The target is a bacterial ribbon-helix-helix domain-containing protein.

Target sequence: MEKRSLSLAGHRTSVALEPEFWTAVERLAAEDGLSLAAFVASVDRGRGEGNLASALRVTVLRRVEAAASGQAMSSD

Starting antibody Fv, with each chain numbered sequentially: VH: QVQLVQSGAEVKKPGSSVKVSCKASGYTYDVDVMHWVRQAPGQGLEWIGVIESVDDSTAYNQKFKGRATITADKSTSTAYMELSSLRSEDTAVYYCARIIPYGGYYNNALAVWGQGTLVTVSS VL: QIQLTQSPSSLSASVGDRVTITCSASSSVYYMYWYQQKPGKAPKAWIYKTSNLESGVPSRFSGSGSGTDYTLTISSLQPEDFATYYCQQYSNGLATFGGGTKVEIK

Folding the sequences together gives this model.
């Protein structure tokens, strides 16, 4: 479990994820052309009252599942 | 609905500066990821830079580093782009454009554009 | 910074023709984005993340590609499709546009 401090909506927020999930979140941010902070903030904005770490893990899972479906249907 | 309304056209002399404003309107929307793009008459689109309002971080096209300054005022939902040391080749329409944040920015195209601000640089 | 080279710079085609526009990146990118622009108007987002059509974009448009080579295809050109099309990418916190392809109808 790795803890990071991020600036979200003008406040420092601490988020703990497994190192594998931080790597995945960083990759998704890079693929989307966003900083890590902007990517995390976008997930935070969309999660409602749920836990941010959980929302990030679910986001990673959904993106991996979407890529697997697209890969099964495309040659990339 | 999110709209971007830019300041009016400007006529400037070489060597001066221009500051274009871009006001975001709409529920809860602000200038959280705002890009600036210009287009000289009859030419293509040229990216200038971006500001992420989460921490006010900026990035610039190397061509404009040292001359372009992008800022935002979250209290007024307004972004600004200032270009200094103007030359005639800076004559262009200047656009602000933003990403619409839909849960994780899955669709991260520049989906909302301002109407454009014509800046004319002539002696 | 990554450079995007669009080809052709302009083309003229008849209604019903299949039109293909290419965009080549100077190094590999994750995704390509496409914009349609009509004279006197701001660009409109058209295709995001290589192959996804924006809402309201007709199904005759498609996008494809990977790595450095990307395409926008119009399967059956219509009169309302004449415009200039731009490709765009994100990398390392920066964005770049291609030079544009002007599509004219004969």
């Amino acid at each position: 479990m790795e803890k990071r401090s991020l600036s979200l909506a003008g406040h420092r927020t601490s988020v703990a994820l497994e190192p594998e999930f931080w790597t995945a979140v960083e990759r998704l941010a890079a693929e989307d052309g966003l900083s890590l902070a902007a990517f995390v903030a976008s997930v935070d904005r969309g999660r409602g009252e749920g836990n941010l770490a959980s929302a990030l893990r679910v986001t990673v899972l959904r993106r991996v599942e979407a890529a697997a479906s697209g890969q099964a249907m495309s040659s990339d | 609905q999110v709209q971007l309304v830019q300041s009016g056209a400007e006529v400037k002399k070489p060597g001066s500066s221009v500051k274009v404003s871009c006001k975001a309107s709409g529920y809860t929307y602000d200038v959280d990821v705002m890009h600036w793009v210009r287009q000289a008459p009859g030419q293509g689109l040229e990216w200038i830079g971006v500001i992420e309002s989460v921490d006010d971080s900026t990035a610039y096209n190397q061509k404009f580093k040292g001359r372009a300054t992008i800022t935002a005022d979250k209290s007024t939902s307004t972004a600004y782009m200032e270009l200094s040391s103007l030359r005639s080749e800076d004559t262009a329409v200047y656009y602000c454009a933003r990403i619409i944040p839909y849960g994780g920015y899955y669709n991260n195209a520049l989906a909302v554009w301002g109407q454009g601000t014509l800046v004319t640089v002539s002696s | 910074q990554i450079q995007l080279t669009q080809s052709p710079s302009s083309l003229s085609a008849s209604v019903g023709d299949r039109v293909t526009i290419t965009c080549s990146a100077s190094s590999s990118v994750y995704y390509m984005y496409w914009y349609q622009q009509k004279p006197g108007k701001a660009p409109k987002a058209w295709i995001y993340k290589t192959s996804n059509l924006e809402s309201g974009v007709p199904s005759r448009f498609s996008g494809s590609g990977s790595g450095t080579d990307y395409t926008l295809t119009i399967s059956s050109l219509q009169p309302e499709d004449f415009a200039t099309y731009y490709c765009q990418q994100y990398s390392n916190g920066l964005a770049t546009f291609g030079g544009g392809t002007k599509v004219e109808i004969k």

All structures here are computed models, and all binding outcomes are predictions drawn from them, not measurements.

The first design combines heavy Tyr105Ile with light Tyr30Gln and Tyr31Lys. Heavy Tyr105 rests against target Leu34 and Ser42, while the light tyrosines together cover target Ala30 and Glu31. The combination is predicted to be strongly deleterious, and no reliable complex emerges. Losing three aromatic rings probably removes too much packing surface. The starting antibody remains the template, the best design so far, on which new mutations are made.

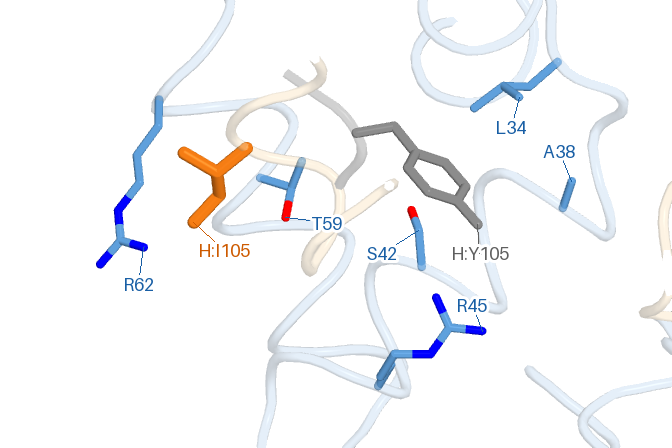
Heavy Tyr105Ile overlaid on the earlier pose near target Leu34 and Ser42, with the old side chain gray, the new one orange and target residues blue. Only one of the repeated predictions is pictured each time, with dashes for its possible hydrogen bonds; some don't hold up in repeat predictions, and the text doesn't count them.

Heavy Tyr106Phe removes the hydroxyl from a CDR-H3 ring that leans on target Arg63. This is predicted to be beneficial, and it joins the template. Phe106 now meets target Met73, whose greasy side chain may suit the less polar ring. Elsewhere, heavy Tyr102 gains contact with target Gly46, and light Tyr31 eases away from target Glu31.

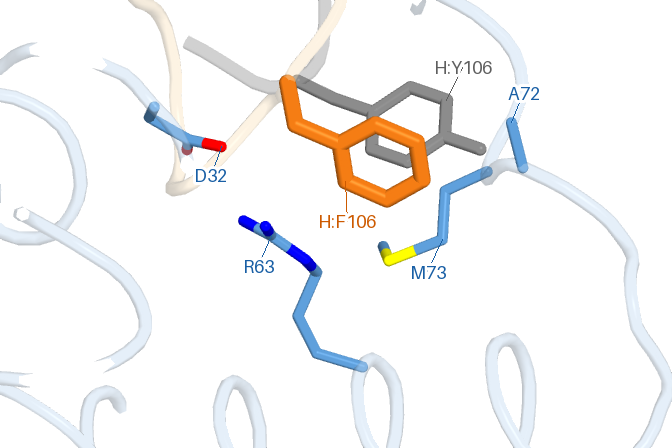
Heavy Tyr106Phe beside target Arg63 and Met73.

In the same loop, heavy Tyr102Arg replaces the ring lying against target Arg45 and Gly46. The mutation is predicted to be deleterious. Arginine forms a salt bridge with Asp76 at the target's very end, and light Tyr31 returns to target Glu31, but these gains apparently fail to repay the lost packing.

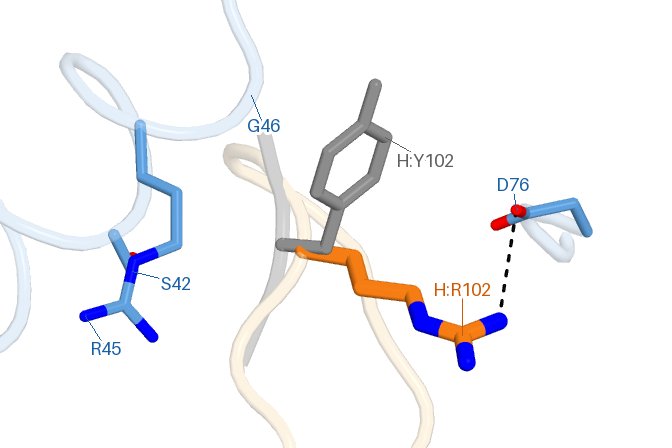
Heavy Tyr102Arg with target Arg45, Gly46 and Asp76.

Light Tyr30Ser shrinks the CDR-L1 residue that spans Ala30 and Glu31 on a target helix. It is predicted to be strongly deleterious. Serine keeps the Glu31 contact but seems too short to cover Ala30 as well, and heavy Tyr102 also slips off target Gly46.

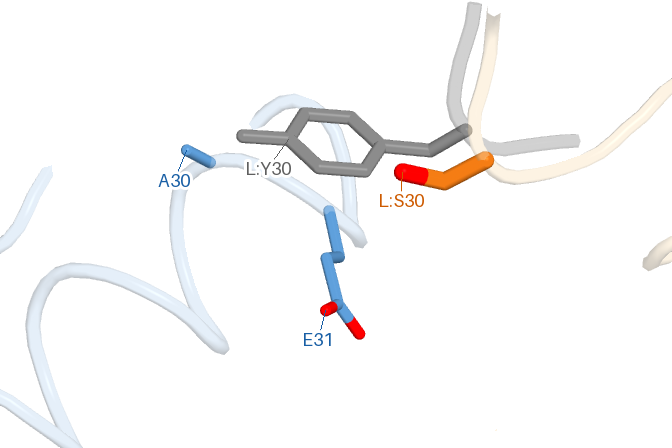
Light Tyr30Ser facing target Ala30 and Glu31.

The next design makes heavy Tyr102Arg, heavy Gly103Asp and light Asn52Leu. In the template, Tyr102 covers target Arg45 and Gly46, Gly103 shares a backbone hydrogen bond with target Ser42, and Asn52 grazes target Ala72. Together they are predicted to be strongly deleterious, leaving no trustworthy pose. Giving the glycine a side chain may disturb a close backbone approach, though that mutation is not tested alone.

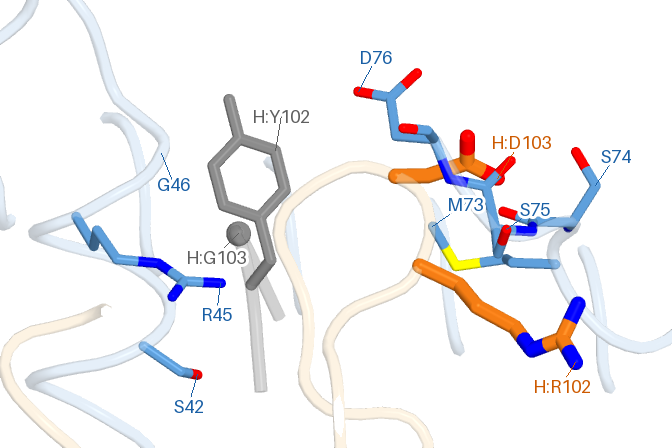
Heavy Tyr102Arg and Gly103Asp overlaid on the earlier pose near target Ser42, Arg45 and Gly46.

Heavy Tyr29Glu, heavy Tyr102Asn and light Lys49Thr follow. Tyr29 only brushes target Arg45, against which Tyr102 sits, while Lys49 forms a salt bridge with target Asp32 close to the target's like-charged Arg63. This set is predicted to be strongly deleterious. The antibody cannot be placed with confidence, plausibly because a ring and a charge pair disappear at once.

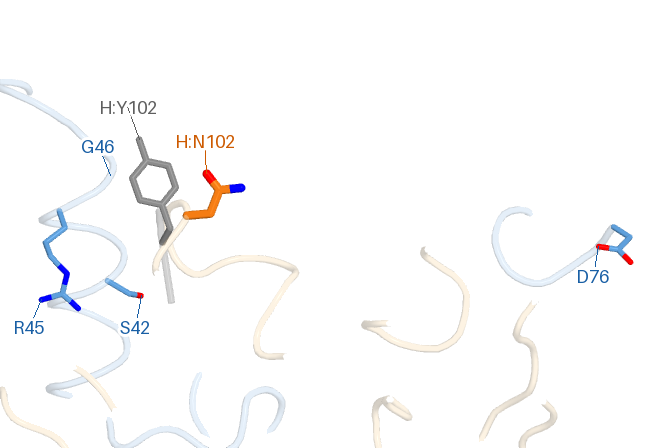
Heavy Tyr102Asn near target Arg45 and Gly46.

Heavy Tyr102Gly, on its own, removes the side chain covering target Arg45 and Gly46. It is predicted to be strongly deleterious, with no dependable pose. This template seems to need bulk here, and glycine may also make the loop too flexible.

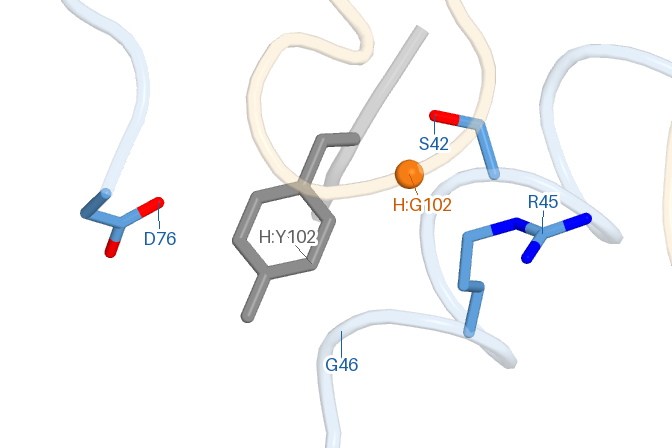
Heavy Tyr102Gly near target Ser42, Arg45 and Gly46.

Light Tyr30Lys puts a positive charge where the ring meets target Ala30 and Glu31. The swap is predicted to be deleterious. Lysine lies along Glu31 without forming a salt bridge and loses Ala30, although light Tyr90 picks up target Asp32. A nearby opposite charge appears to be a poor substitute for the ring's coverage.

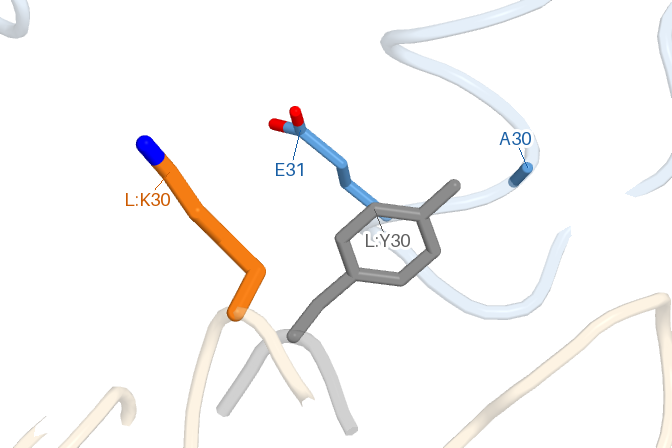
Light Tyr30Lys beside target Ala30 and Glu31.

Light Tyr30His offers the same two target residues a smaller, more polar ring. This is predicted to be deleterious too. Histidine hydrogen-bonds to Glu31 but misses Ala30, and heavy Gly103 loses its backbone bond to target Ser42. Serine, lysine and histidine all give up Ala30, which suggests that this small nonpolar contact matters.

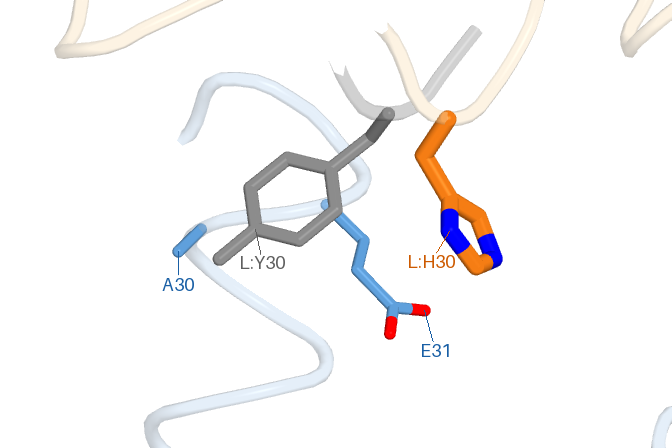
Light Tyr30His against target Ala30 and Glu31.

Another design joins heavy Tyr102Phe to light Tyr30Phe and Tyr31Arg. The first two strip hydroxyls from the rings on target Arg45 and Gly46 and on target Ala30 and Glu31, while the third replaces a ring that skims Glu31. The result is predicted to be strongly deleterious. Light Phe30 keeps both contacts and light Arg31 gains a salt bridge to Glu31, but heavy Phe102 has no lasting hold on the target. That loss is a possible cause, though the three effects cannot be separated.

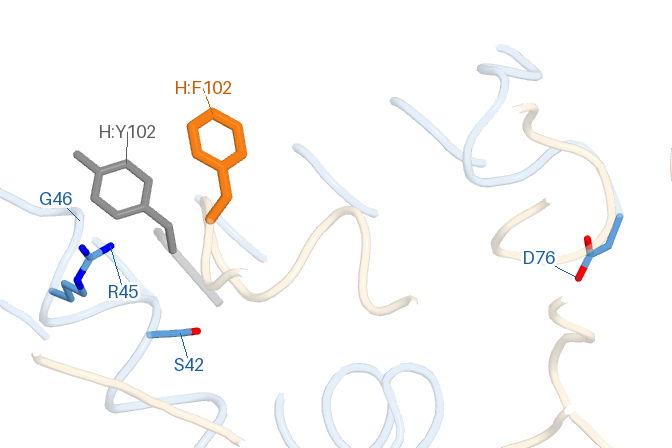
Heavy Tyr102Phe with target Arg45 and Gly46.

Heavy Pro101Leu and Tyr102Arg come next, along with light Gly93Arg in CDR-L3. Pro101 touches target Leu34, Tyr102 covers target Arg45 and Gly46, and Gly93 has no consistent partner. The trio is predicted to be beneficial, and all three enter the template. Leu101 settles against target Ser42, which Arg102 merely grazes, while light Arg93 lies across target Leu34 and Ser35. Since Tyr102Arg alone is unfavorable, the gain probably comes from the other new packing or a reshaped heavy loop.

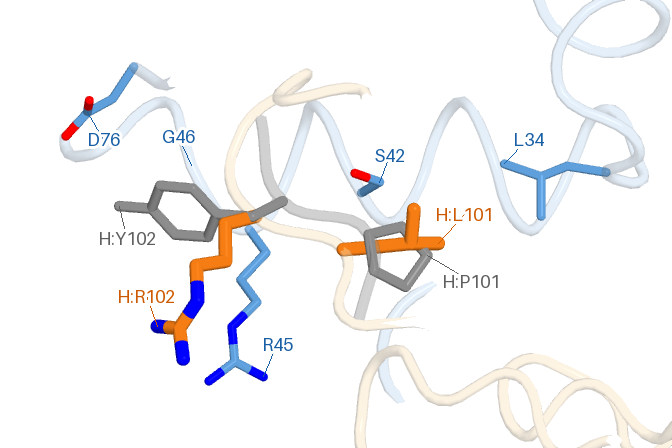
Heavy Pro101Leu and Tyr102Arg among target Leu34, Ser42, Arg45 and Gly46.

Heavy Thr28Lys is then paired with heavy Phe106Tyr. Thr28 lightly touches target Arg45, and Phe106 now nestles among target Phe39, Arg63 and Met73. The pair is predicted to be neutral, so the template stands. Lys28 finds no stable contact and Tyr106 retains only Phe39, so the contacts do not explain why so little changes.

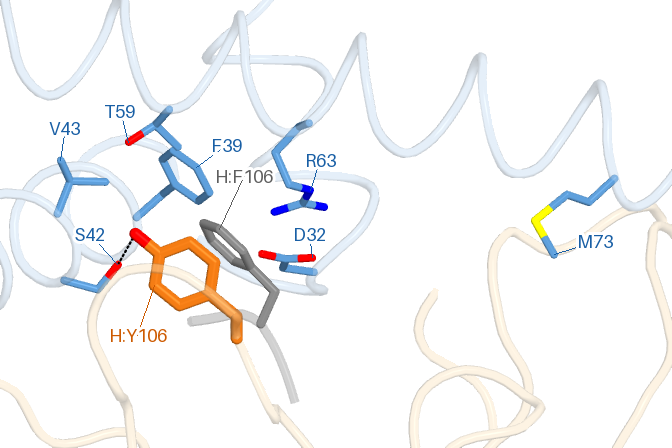
Heavy Phe106Tyr among target Phe39, Arg63 and Met73.

Light Ser91Glu and Arg93Gln make CDR-L3 more negative. Ser91 has no regular contact, whereas Arg93 rests on target Leu34 and Ser35. This design is predicted to be strongly deleterious. Gln93 keeps that packing and even bonds to the Ser35 backbone, but Glu91 stays unengaged and heavy Asp30 loses its salt bridge to target Arg45. That loss may contribute, as may the charge shift near the target's acidic Glu31 and Asp32.

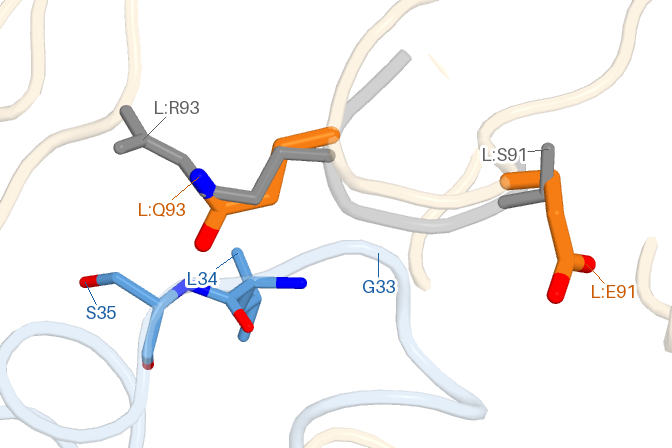
Light Ser91Glu and Arg93Gln by target Gly33, Leu34 and Ser35.

Heavy Glu52Asn and Phe106His alter two patches. Glu52, in CDR-H2, hydrogen-bonds to both backbone and side chain of target Ser35 and touches target Ala38, while Phe106 meets target Phe39, Arg63 and Met73. The mutations are predicted to be strongly deleterious. Asn52 loses the backbone bond, His106 shifts to target Asp32, and surrounding contacts rearrange. Shorter reach at 52 and a more polar ring at 106 could each be costly, despite new CDR-H3 backbone bonds to target Ser42 and Arg63.

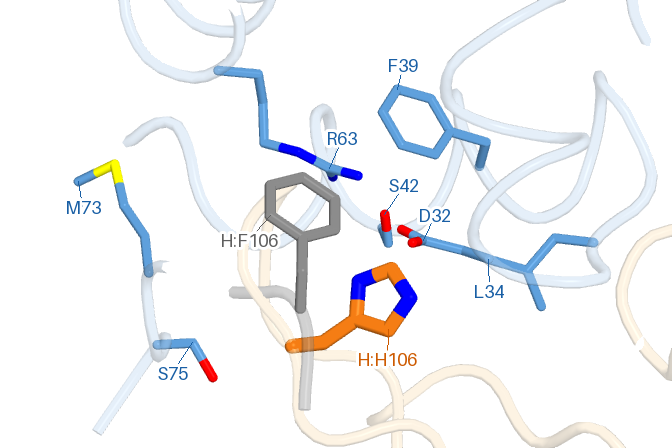
Heavy Phe106His with target Asp32, Phe39, Arg63 and Met73.

Heavy Glu52Asp, light Lys49Asn and light Arg93Lys all shorten side chains. Glu52 and Arg93 hold the target loop around Ser35, and Lys49 pairs with target Asp32. The combination is predicted to be strongly deleterious and yields no convincing complex. Two swaps preserve charge, so lost reach may matter, but the missing Lys49 salt bridge is an equally plausible cause.

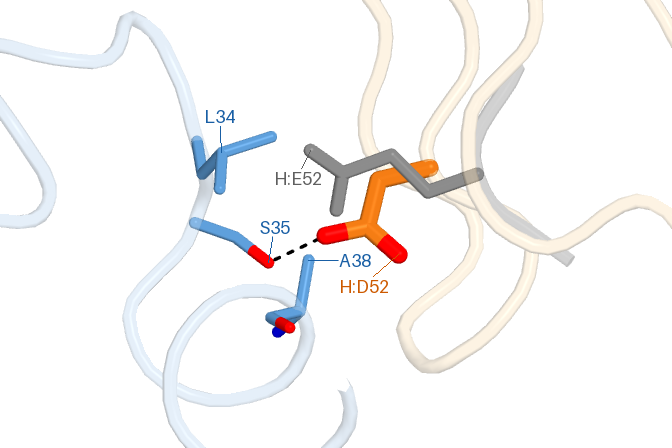
Heavy Glu52Asp near target Leu34, Ser35 and Ala38.

Heavy Phe106Tyr returns, now with light Tyr31His. Phe106 contacts target Phe39, Arg63 and Met73, while Tyr31 only skirts target Glu31 and Arg63. The change is predicted to be neutral and is not kept. Tyr106 holds on to Arg63 and Met73, and His31 remains peripheral. Phenylalanine's earlier advantage may therefore depend on the surrounding sequence.

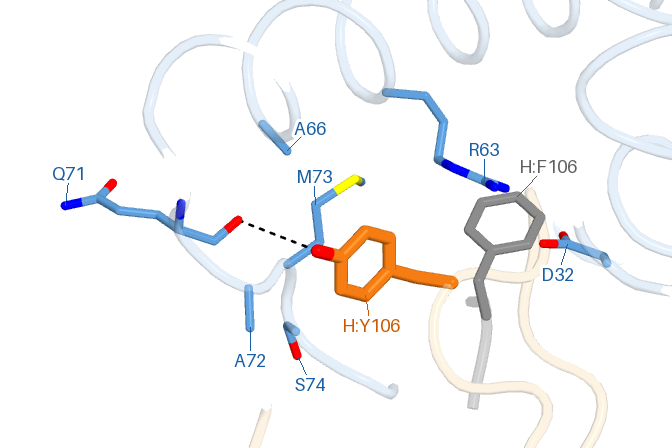
Heavy Phe106Tyr beside target Arg63, Met73 and Ser74.

Heavy Arg102Tyr and light Ser91Tyr replace, respectively, a residue that brushes target Ser42 and one with no settled contact. They are predicted to be neutral, leaving the template unchanged. Tyr102 only grazes target Ser42, Ser75 and Asp76, Tyr91 finds no partner, and heavy Val31 loses target Arg45. With leucine at heavy 101, the loop may no longer present the ring as it once did.

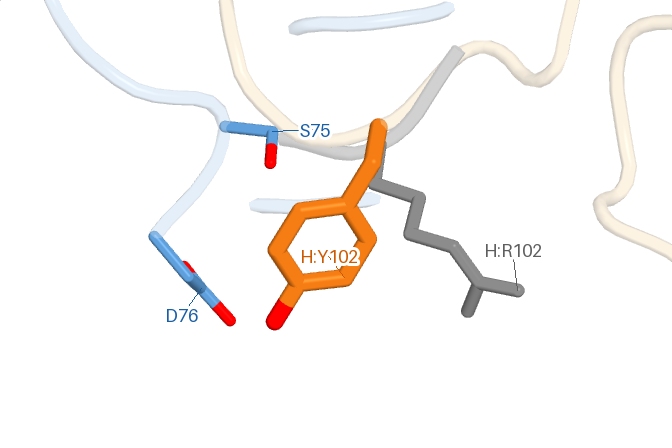
Heavy Arg102Tyr near target Ser75 and Asp76.

Heavy Tyr29Phe and Asp55Glu change a CDR-H1 residue now out of regular contact and a CDR-H2 residue that just reaches target Ser7 and Ala37. This pair is predicted to be beneficial, and both are kept. Phe29 stays unengaged, but Glu55 presses against Ser7 and Ala37 and forms a salt bridge with Arg12 on a target strand. Glutamate's extra methylene probably supplies the reach, although Phe29 could contribute indirectly.

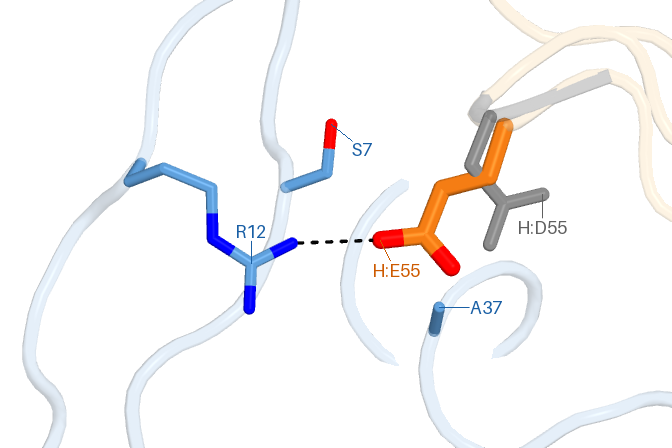
Heavy Asp55Glu with target Ser7, Arg12 and Ala37.

That design is the best overall, and it is predicted to be a large improvement on the start. It carries heavy Tyr29Phe, Asp55Glu, Pro101Leu, Tyr102Arg and Tyr106Phe, plus light Gly93Arg, and its interface is modeled with moderate confidence.

Final sequence: VH: QVQLVQSGAEVKKPGSSVKVSCKASGYTFDVDVMHWVRQAPGQGLEWIGVIESVEDSTAYNQKFKGRATITADKSTSTAYMELSSLRSEDTAVYYCARIILRGGYFNNALAVWGQGTLVTVSS VL: QIQLTQSPSSLSASVGDRVTITCSASSSVYYMYWYQQKPGKAPKAWIYKTSNLESGVPSRFSGSGSGTDYTLTISSLQPEDFATYYCQQYSNRLATFGGGTKVEIK

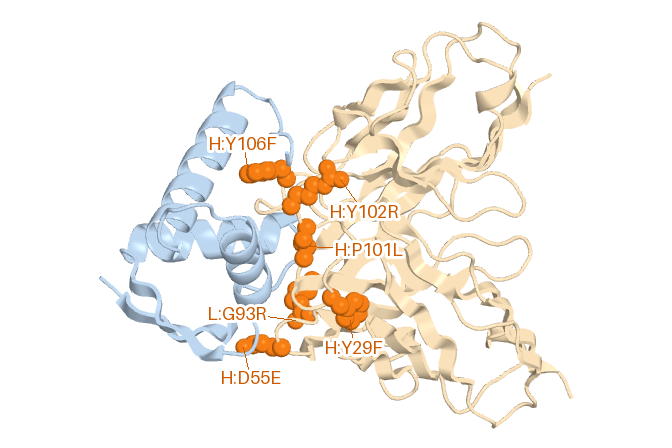
The final complex, with the target pale blue, the binder pale orange and side chains that differ from the start as orange spheres.

Against this target, the predictions favor aromatic packing combined with charged side chains that reach their partners. The rings are light Tyr30 on target Ala30 and Glu31, heavy Tyr105 on target Leu34 and Ser42, and heavy Phe106, or in some settings tyrosine, by target Arg63 and Met73. On the heavy chain, Asp30, Glu52 and Glu55 engage target Arg45, Ser35 and Arg12, respectively. On the light chain, Lys49 pairs with target Asp32, and Arg93 covers target Leu34 and Ser35.

The predictions disfavor serine, lysine or histidine at light 30, and replacing heavy Tyr102 while Pro101 remains. With less certainty, since these mutations come only in groups, they also argue against shortening heavy Glu52, removing light Lys49, putting histidine at heavy 106 or making CDR-L3 more acidic.